# Sequence edits in a nanobody directed at the flagellar assembly protein FliH

## Target and site

The target was the flagellar assembly protein FliH from a Betaproteobacteria bacterium, possibly a single domain of it. FliH belongs to the export machinery that bacteria use to build flagella. The binder was a nanobody, a single antibody domain that contacts its target mainly through three loops, CDR1 to CDR3. Every structure and every binding outcome below was computed by a structure prediction model that scored the interface; none was measured. Residues are numbered sequentially along each chain shown.

Target sequence: MLRDNEDALARRVLNLVVAMTREVVLAELKLQPEALLVVVREALAVLPSGTQAPDVRLHPDDLAWMREHPDVDPAWQLIADPGVGRGSCRVEMGDSLAESDLADRWSKVLASIGRADPWQDASDRAS

Starting nanobody sequence: QVQLQESGGGTVQPGGSLKLSCSAAPEIISSINSMGWFRQAPGQEREFVAGINLYFGIKYYADSVKGRFTISRDNAMNAVYLQMNSVKAEDTAVYYCAAVVKPGSNMGSQNAAYWGQGTQVTVSS

A model of the two together, with the target as the first chain:
Amino acid sequence: MLRDNEDALARRVLNLVVAMTREVVLAELKLQPEALLVVVREALAVLPSGTQAPDVRLHPDDLAWMREHPDVDPAWQLIADPGVGRGSCRVEMGDSLAESDLADRWSKVLASIGRADPWQDASDRAS
Amino acid sequence: QVQLQESGGGTVQPGGSLKLSCSAAPEIISSINSMGWFRQAPGQEREFVAGINLYFGIKYYADSVKGRFTISRDNAMNAVYLQMNSVKAEDTAVYYCAAVVKPGSNMGSQNAAYWGQGTQVTVSS
Repeated sequence: MLRDNEDALARRVLNLVVAMTREVVLAELKLQPEALLVVVREALAVLPSGTQAPDVRLHPDDLAWMREHPDVDPAWQLIADPGVGRGSCRVEMGDSLAESDLADRWSKVLASIGRADPWQDASDRAS
Repeated sequence: QVQLQESGGGTVQPGGSLKLSCSAAPEIISSINSMGWFRQAPGQEREFVAGINLYFGIKYYADSVKGRFTISRDNAMNAVYLQMNSVKAEDTAVYYCAAVVKPGSNMGSQNAAYWGQGTQVTVSS
């Protein structure tokens, strides 16, 4: 009886931690988009050098901020792509491709507390 | 002694699919910055196929496999997978898992600290 209640409470606490962590991540995407610029730079760094300017595909909301940031290289071809999630990127240089998905980064964080909850970019309407 | 172990190799028909796995020994997992796959066909130099940067979650692919192969990882970071779809005869090779421990380094044959023993993939009708 008491052990079952303690296990249920612990599960509810972890559910709350996951939900709060998701809200913090979503807030940071709106307030500090510079973290995405770091991800874009790392993606470019793994691609071989070429003669073509890199194509950087971002969610439209992320791209609006990125376009005005002083550290963005003007040679980058920034492309709005609603198929790329917030906080994610897809970078191409010639035929080479690098991509970073927020869901993969999320999964790494949740694994540290023994969870595997999938990333949910936007709230679905409750039925 | 075995620090990277591949599995999943075999024979597959053109247009088919195959999934390779690479497991890292527990004692090296915390030091690995990037993991990935190389391949070597007979008479050819070893070439990069796909890699994943474990700190930033960046997946990257050689031109020859872009759109057909997908690299992914275990949530506990013990293993990476290479999903090979729409395979072609030119994908026939020994596939090697490799790991880089140096931060900021690209996945390169000279940068890899650990190598698997290799697993054969053969694409034939």

In the starting model, the nanobody met FliH mainly through CDR2 and the framework beside it. The site combined a target strand, containing Leu97, Ala98, Glu99 and Ser100, with helical surfaces that presented Glu42, Val46, Asp104 and Lys108.

Much of the contact ran along the strand. The backbones of binder Lys59 and Tyr61 hydrogen-bonded to the backbones of target Glu99 and Leu97, and the backbone of binder Phe56 hydrogen-bonded to target Ser100. The side chain of binder Phe56 lay against target Glu42, and that of binder Tyr60 rested on target Val46 and Ala98. Binder Ile58 touched target Glu42 and Ala43.

Charge mattered as well. Binder Lys59 paired with target Asp104, and binder Lys66 with target Glu92. Binder Asp63, by contrast, sat close to target Asp95, a residue of like charge. CDR3 contributed no steady contact. This starting nanobody was the first working design.

## Trial 1: Tyr60 to Val

Tyr60, near the end of CDR2, was replaced by valine. The Tyr60 to Val variant was predicted to show weaker binding than the working design, which was therefore kept.

In the working design, the tyrosine ring covered target Val46 and Ala98. The model did not place the valine variant reliably, so its new contacts could not be read. A plausible reason for the result is size: valine is nonpolar and suits these neighbors, but it offers much less surface than tyrosine.

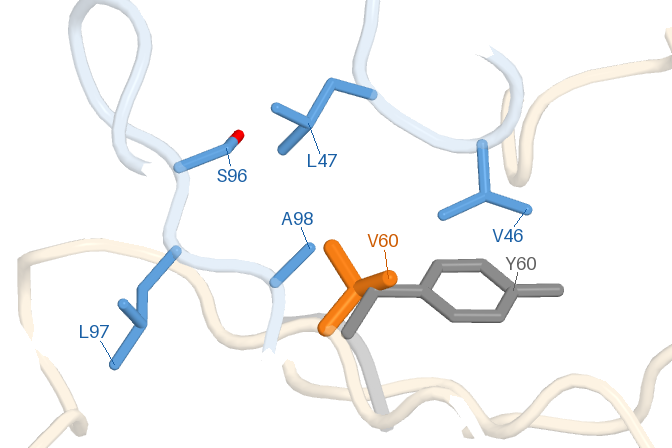
Close-up of binder Tyr60 to Val, with the old side chain in gray, the new one in orange and target residues Val46, Leu47, Ser96, Leu97 and Ala98 in blue. In every panel, a dashed line is a polar contact in that particular model; a bond that most other predictions lack is treated as absent in the text.

## Trial 2: Leu54 to His with Tyr60 to Asp

Two CDR2 positions changed together: Leu54 became histidine and Tyr60 became aspartate. Carrying Leu54 to His and Tyr60 to Asp, the binder was predicted to bind far worse than the working design, which again stayed in place.

Before the edits, the backbone of binder Leu54 hydrogen-bonded to target Lys108, while binder Tyr60 covered target Val46 and Ala98. Neither new side chain could be located with confidence. Aspartate is small and charged, so it probably made a poor substitute for an aromatic ring beside two nonpolar residues. The pair did not show how much of the large loss belonged to histidine.

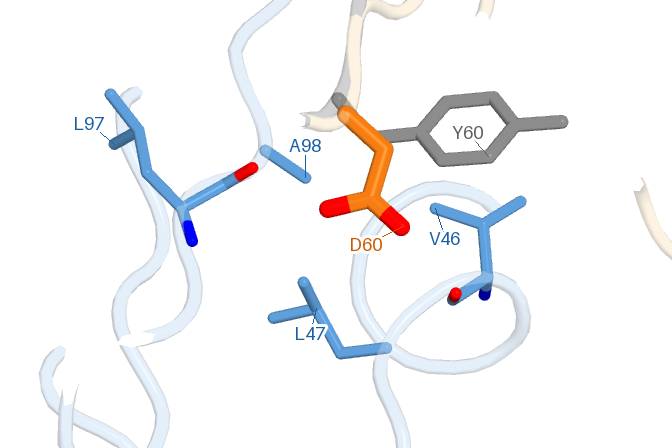
Close-up of binder Tyr60 to Asp, with the variant laid onto the earlier design's pose, near target residues Val46, Leu47, Leu97 and Ala98.

## Trial 3: Phe56 to Val

Phe56, in the middle of CDR2, was replaced by valine. In terms of predicted binding, Phe56 to Val was a large step backward from the working design, and it was not carried forward.

The phenylalanine had rested its ring against target Glu42 while its backbone hydrogen-bonded to target Ser100. The valine variant had no dependable modelled placement, so the fate of either contact was unknown. The likeliest explanation is lost bulk, since valine has far less side chain with which to cover the helix.

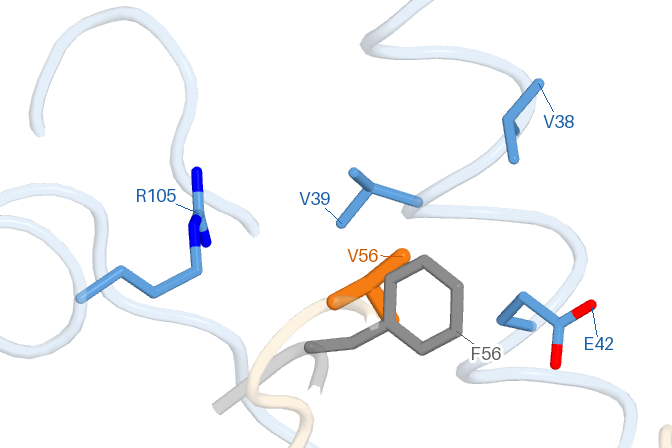
Close-up of binder Phe56 to Val, with target residues Val38, Val39, Glu42 and Arg105.

## Trial 4: Tyr60 to Phe

At position 60, tyrosine was replaced by phenylalanine, which keeps the ring but removes the hydroxyl group. Status of Tyr60 to Phe: predicted affinity diminished versus the working design, which remained unchanged.

The original tyrosine lay over target Val46 and Ala98, and phenylalanine might have been expected to do the same. The model, however, gave no trustworthy position for the variant. The hydroxyl may have been useful, but no hydrogen bond from it had been seen in the working design, so the contacts did not explain the loss.

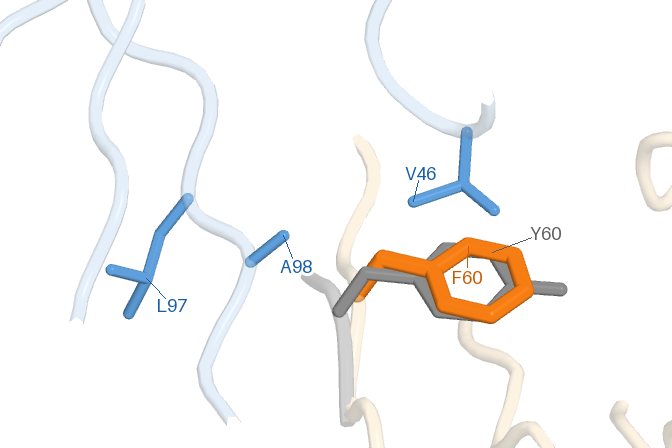
Close-up of binder Tyr60 to Phe, with target residues Val46, Leu97 and Ala98.

## Trial 5: Phe56 to Leu

Phe56 was tested again, this time as leucine. As far as binding the target goes, Phe56 to Leu was predicted to be detrimental, and the working design kept its phenylalanine.

The contacts at stake were those of Trial 3: the ring against target Glu42 and the backbone hydrogen bond to target Ser100. The leucine variant was also too uncertainly placed for its contacts to be read. Leucine is larger than valine but is neither as broad as phenylalanine nor aromatic, so reduced coverage of the helix is a reasonable inference.

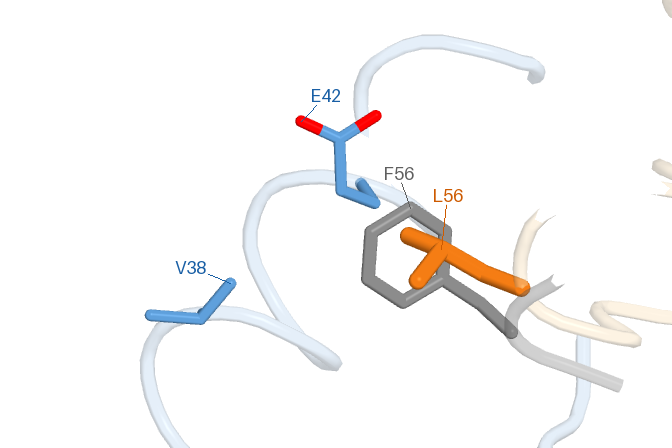
Close-up of binder Phe56 to Leu, with target residues Val38 and Glu42.

## Trial 6: Asn53 to Val

Asn53, in the first part of CDR2, was replaced by valine. The Asn53 to Val variant was modelled as a stronger binder than the working design, and it became the new working design.

The asparagine had made no steady contact with the target. The valine came just close enough to graze target Val46. Exchanging a polar side chain for a nonpolar one beside a nonpolar neighbor probably helped, although so light a touch explains only part of a plain improvement.

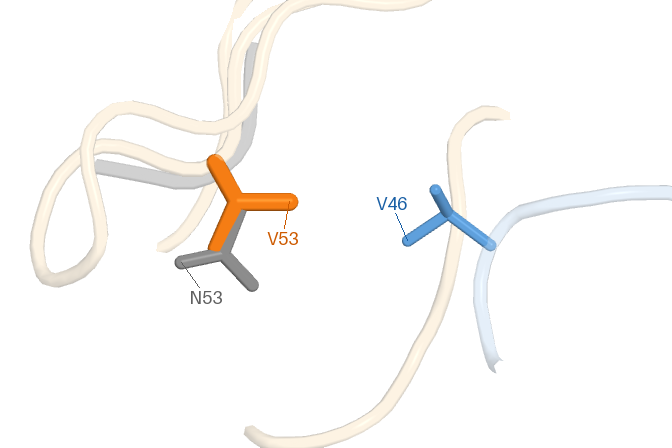
Close-up of binder Asn53 to Val, with target residue Val46.

## Trial 7: Leu54 to Phe with Tyr60 to Arg

On the design now carrying Val53, Leu54 became phenylalanine and Tyr60 became arginine. The variant with Leu54 to Phe and Tyr60 to Arg was predicted to show far weaker binding than the working design, so neither edit was retained.

Binder Leu54 had only a glancing contact with target Lys108, whereas binder Tyr60 still covered target Val46 and Ala98. The model could not settle the doubly edited binder into a reliable position. Placing a positive charge near nonpolar Val46 and Ala98 may have been costly, but the two edits were not separated here.

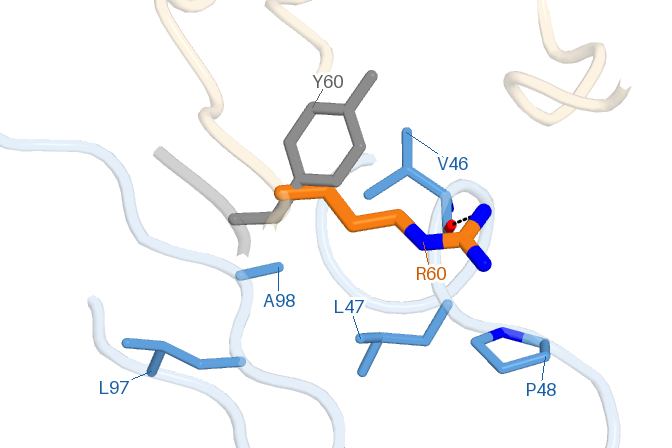
Close-up of binder Tyr60 to Arg, with target residues Val46, Leu47, Pro48, Leu97 and Ala98.

## Trial 8: Tyr60 to Val

The valine edit from Trial 1 was repeated, now with Val53 present. Carrying Tyr60 to Val, the binder was predicted to bind about as well as the working design, which kept its tyrosine.

This time the contacts could be read. Binder Val60 still touched target Ala98 but no longer target Val46, which binder Val53 now covered more fully. Binder Phe48 also reached target Pro48. Against these gains, binder Phe56 lost its backbone hydrogen bond to target Ser100. The nonpolar contacts gained nearby may have offset the smaller side chain, which would explain why valine was tolerated here but not in the starting design.

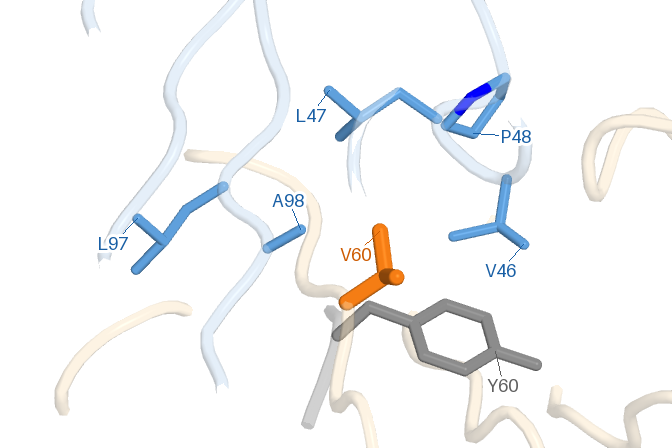
Close-up of binder Tyr60 to Val in the design carrying Val53, with target residues Val46, Leu47, Pro48, Leu97 and Ala98.

## Trial 9: Leu54 to Trp

Leu54 was replaced by tryptophan, the largest side chain available. In terms of predicted binding, Leu54 to Trp was a step backward from the working design, and leucine was restored.

Both the old leucine and the new tryptophan made only slight contact with target Lys108. The added aromatic surface therefore found no further partner on the target. The contacts did not show why binding should fall rather than stay level.

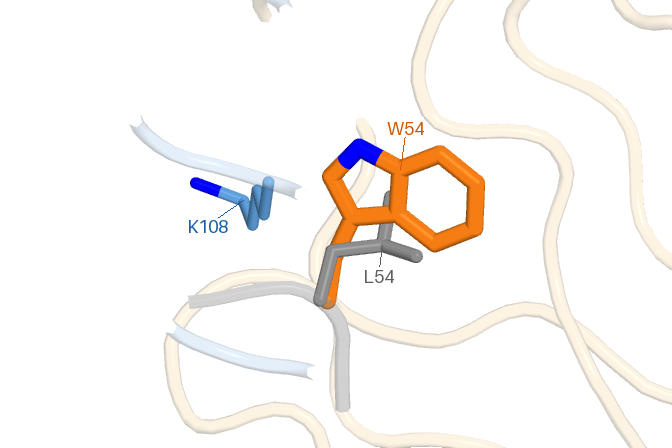
Close-up of binder Leu54 to Trp, with target residue Lys108.

## Trial 10: Tyr60 to Asp

Aspartate returned at position 60, this time as the only edit. Status of Tyr60 to Asp: predicted affinity greatly diminished versus the working design, which was kept.

The tyrosine's cover over target Val46 and Ala98 was again at stake, and the model again gave no reliable placement for the aspartate. With no partner edit involved, the large loss belonged to this substitution. It fits the inference from Trial 2 that a short, negatively charged side chain suits this nonpolar patch badly.

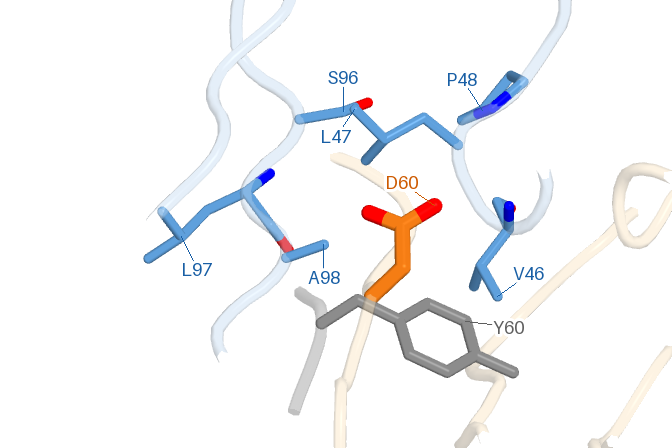
Close-up of binder Tyr60 to Asp as a single edit, with target residues Val46, Leu47, Pro48, Ser96, Leu97 and Ala98.

## Trial 11: Phe56 to Gly with Tyr60 to Arg

Phe56 became glycine and Tyr60 became arginine. As far as binding the target goes, Phe56 to Gly with Tyr60 to Arg was predicted to be detrimental, and both edits were dropped.

Binder Phe56 had by now been covering target Val38 as well as Glu42, with its backbone hydrogen-bonded to target Ser100. Glycine kept only a faint contact with target Arg105. Binder Arg60, in contrast, was well engaged: its side chain hydrogen-bonded to the backbone of target Val46 and lay along Val46, Leu47 and Pro48. Those contacts did not rescue the variant. Loss of the phenylalanine side chain is a likely contributor, though the pairing prevented a firm assignment.

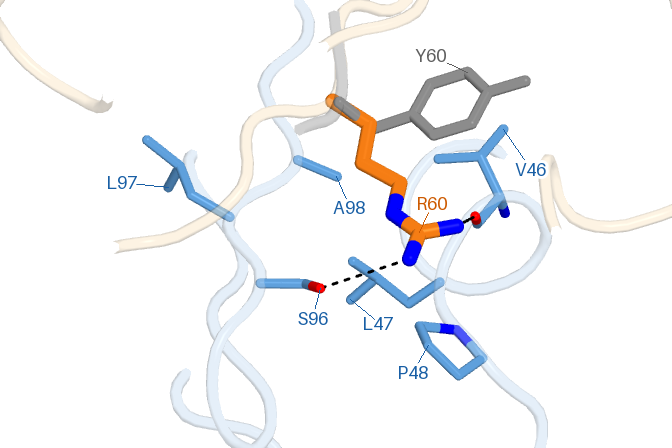
Close-up of binder Tyr60 to Arg, with target residues Val46, Leu47, Pro48, Ser96, Leu97 and Ala98.

## Trial 12: Gly57 to Val

Gly57, near the center of CDR2, was replaced by valine. The Gly57 to Val variant was modelled as a stronger binder than the working design, and it was carried forward alongside Val53.

The glycine had only skimmed target Glu99, Ser100 and Asp101. The valine's backbone hydrogen-bonded to target Ser100, and its side chain lay against target Asp104, Arg105 and Lys108. Elsewhere, the backbone of binder Tyr55 gained a hydrogen bond to target Lys108, and binder Asn106 in CDR3 came to rest on target Val46. The simplest inference is that valine supplied contact surface where glycine, lacking a side chain, had none.

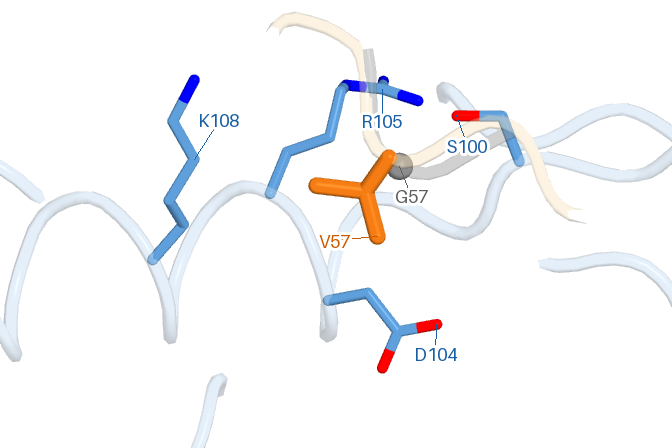
Close-up of binder Gly57 to Val, with target residues Ser100, Asp104, Arg105 and Lys108.

## Trial 13: Val101 to Leu

Val101, in CDR3, was replaced by the slightly larger leucine. The Val101 to Leu variant was predicted to show binding on par with the working design, which was left as it was.

Neither side chain made steady contact with the target. A modest change in nonpolar bulk at a position away from the interface would be expected to matter little.

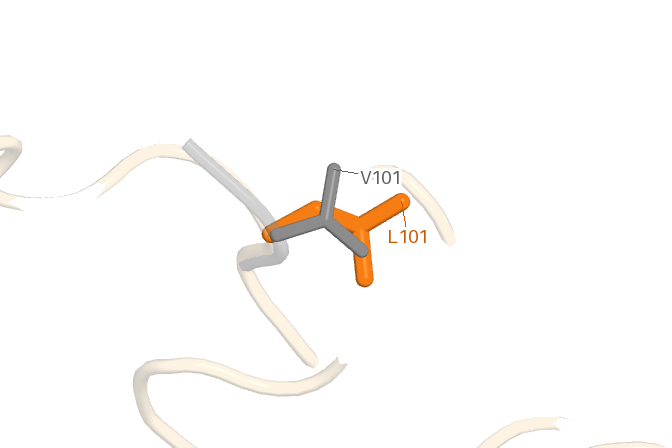
Close-up of binder Val101 to Leu, with no target residue close enough to be drawn.

## Trial 14: Val100 to Gly

The neighboring CDR3 residue, Val100, was replaced by glycine. Carrying Val100 to Gly, the binder was predicted to bind like the working design, and the valine was kept.

Position 100 also had no steady target contact before or after the edit. Small shifts appeared elsewhere: binder Lys66 settled against target Asp95, while binder Val57 lost its backbone hydrogen bond to target Ser100. These changes may have roughly balanced.

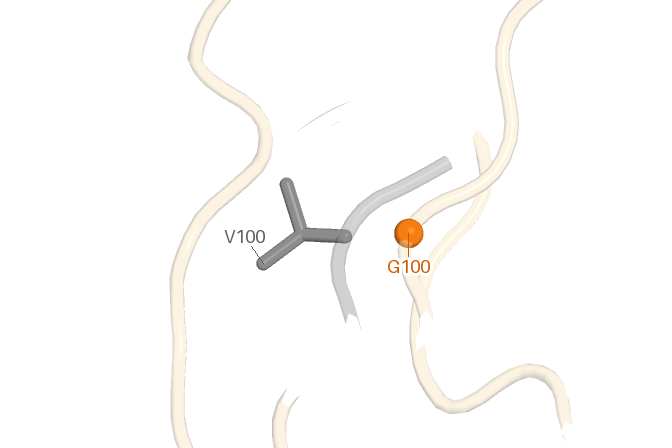
Close-up of binder Val100 to Gly, with no target residue close enough to be drawn.

## Trial 15: Phe56 to Leu with Ser105 to Gln

Phe56 became leucine, and Ser105 in CDR3 became glutamine. In terms of predicted binding, Phe56 to Leu with Ser105 to Gln was neither a gain nor a loss relative to the working design, so neither edit was adopted.

Binder Phe56 had been covering target Val38, Val39 and Glu42. Leucine gave up Val38, kept Val39 and Glu42, and added Arg105, while the backbone hydrogen bond to target Ser100 survived. Binder Gln105 found no steady partner. Preserved nonpolar contact probably accounts for the level result, in contrast to the loss seen with leucine in Trial 5, before Val53 and Val57 were present.

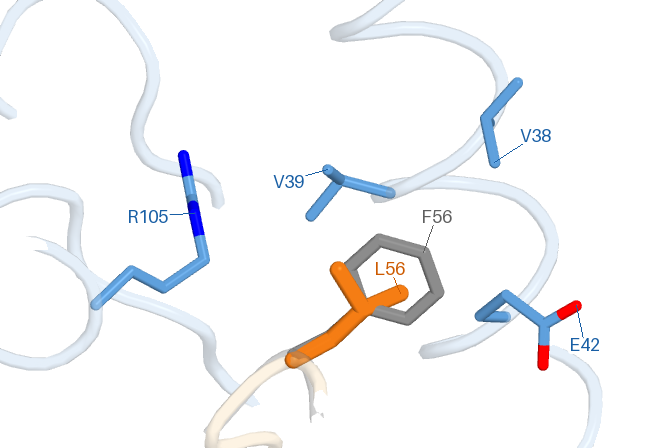
Close-up of binder Phe56 to Leu, with target residues Val38, Val39, Glu42 and Arg105.

## Trial 16: Phe56 to Tyr

Phe56 was replaced by tyrosine, which retains the aromatic ring and adds a hydroxyl group. Status of Phe56 to Tyr: predicted affinity retained from the working design, with no replacement made.

The new ring covered the same target residues, Val38, Val39 and Glu42, and the backbone hydrogen bond to target Ser100 remained. Binder Lys66 lost its salt bridge with target Glu92, without a visible cost in the prediction. Similar size and aromatic character probably explain why the two residues were interchangeable here.

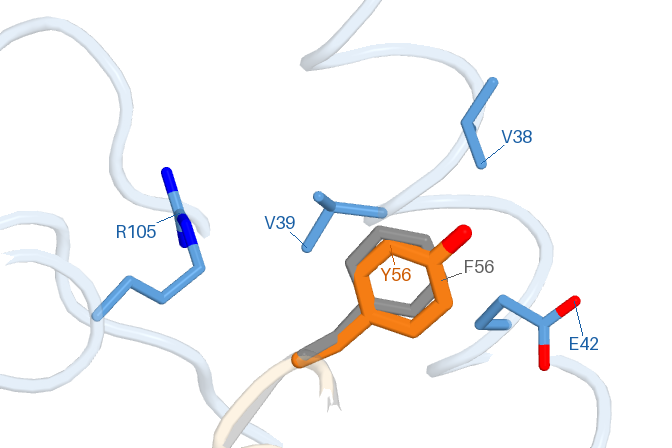
Close-up of binder Phe56 to Tyr, with target residues Val38, Val39, Glu42 and Arg105.

## Trial 17: Ser105 to Gln with Asn106 to Arg

Two neighboring CDR3 residues changed together: Ser105 became glutamine and Asn106 became arginine. As far as binding the target goes, Ser105 to Gln with Asn106 to Arg was predicted to be beneficial, and both edits entered the working design.

Binder Ser105 had made no steady contact, and Gln105 only grazed target Ala45 and Val46. The larger change was at position 106. Asparagine had rested on target Val46; arginine covered both Val46 and Pro48, its side chain hydrogen-bonded to the backbone of Val46, and its own backbone bonded to that of Ala45. Arginine's longer, polar side chain plausibly allowed this broader contact. The contacts therefore pointed to Arg106, but no trial tested it without Gln105.

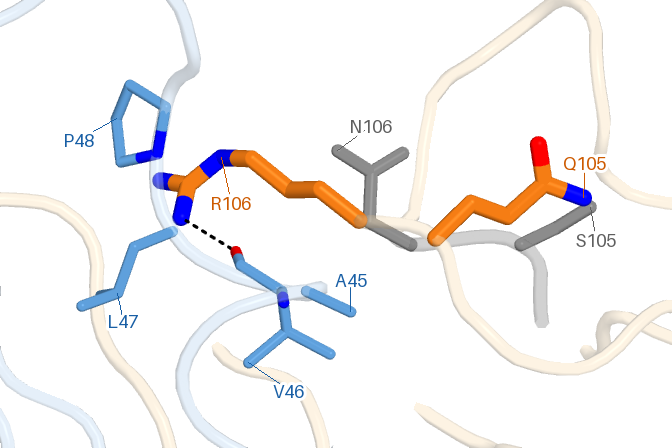
Close-up of binder Ser105 to Gln and Asn106 to Arg, with target residues Ala45, Val46, Leu47 and Pro48.

## The resulting design

The best design overall was the one reached in Trial 17. It combined Asn53 to Val, Gly57 to Val, Ser105 to Gln and Asn106 to Arg, and its predicted binding was far better than that of the starting nanobody.

Final nanobody sequence: QVQLQESGGGTVQPGGSLKLSCSAAPEIISSINSMGWFRQAPGQEREFVAGIVLYFVIKYYADSVKGRFTISRDNAMNAVYLQMNSVKAEDTAVYYCAAVVKPGQRMGSQNAAYWGQGTQVTVSS

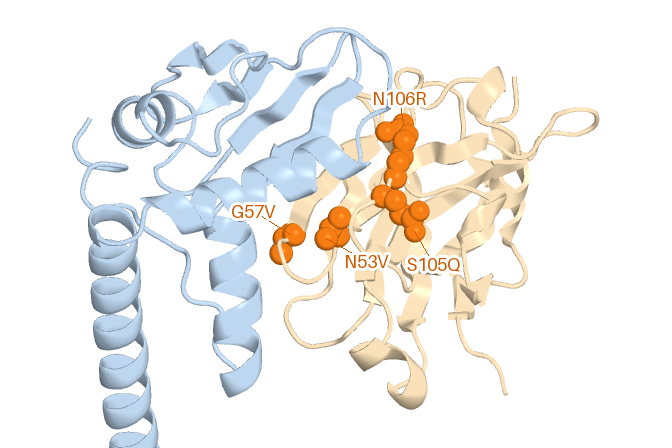
The whole final complex, with the target in pale blue, the binder in pale orange and the side chains that differ from the start shown as orange spheres.

## What this target wants from a binder

The predictions favored a CDR2 that lies along the target strand and fills the space beside it with nonpolar side chains. At position 57, valine was favored over glycine, with its side chain against target Asp104 and Arg105 in the final model. At position 53, valine was favored over asparagine, perhaps because of its proximity to target Val46.

Position 56 called for substantial nonpolar bulk over target Val38, Val39 and Glu42. Phenylalanine served throughout, and tyrosine matched it in the improved design. Leucine was poorer at the start but level later, when tested together with Gln105. Valine was much poorer in the starting design, and glycine appeared only in a losing pair, so small residues are best avoided here.

Position 60 was best left as tyrosine, over target Val46 and Ala98. Phenylalanine was worse in the starting design, while valine went from worse to level once Val53 was present. Aspartate was strongly disfavored, even alone. Arginine appeared only in losing pairs, so its own effect remains uncertain.

At position 54, tryptophan brought a loss without new contacts, and histidine and phenylalanine were seen only in poor combinations. Leucine remained the safest choice. In CDR3, positions 100 and 101 had little influence in the edits tried. Arginine at 106 appeared to be the useful addition, reaching target Ala45, Val46 and Pro48, though its gain was never separated from that of Gln105.

Finally, the site carries acidic residues that suit positively charged partners. In the final model, binder Lys59 still paired with target Asp104, a contact worth preserving, although no trial tested it directly.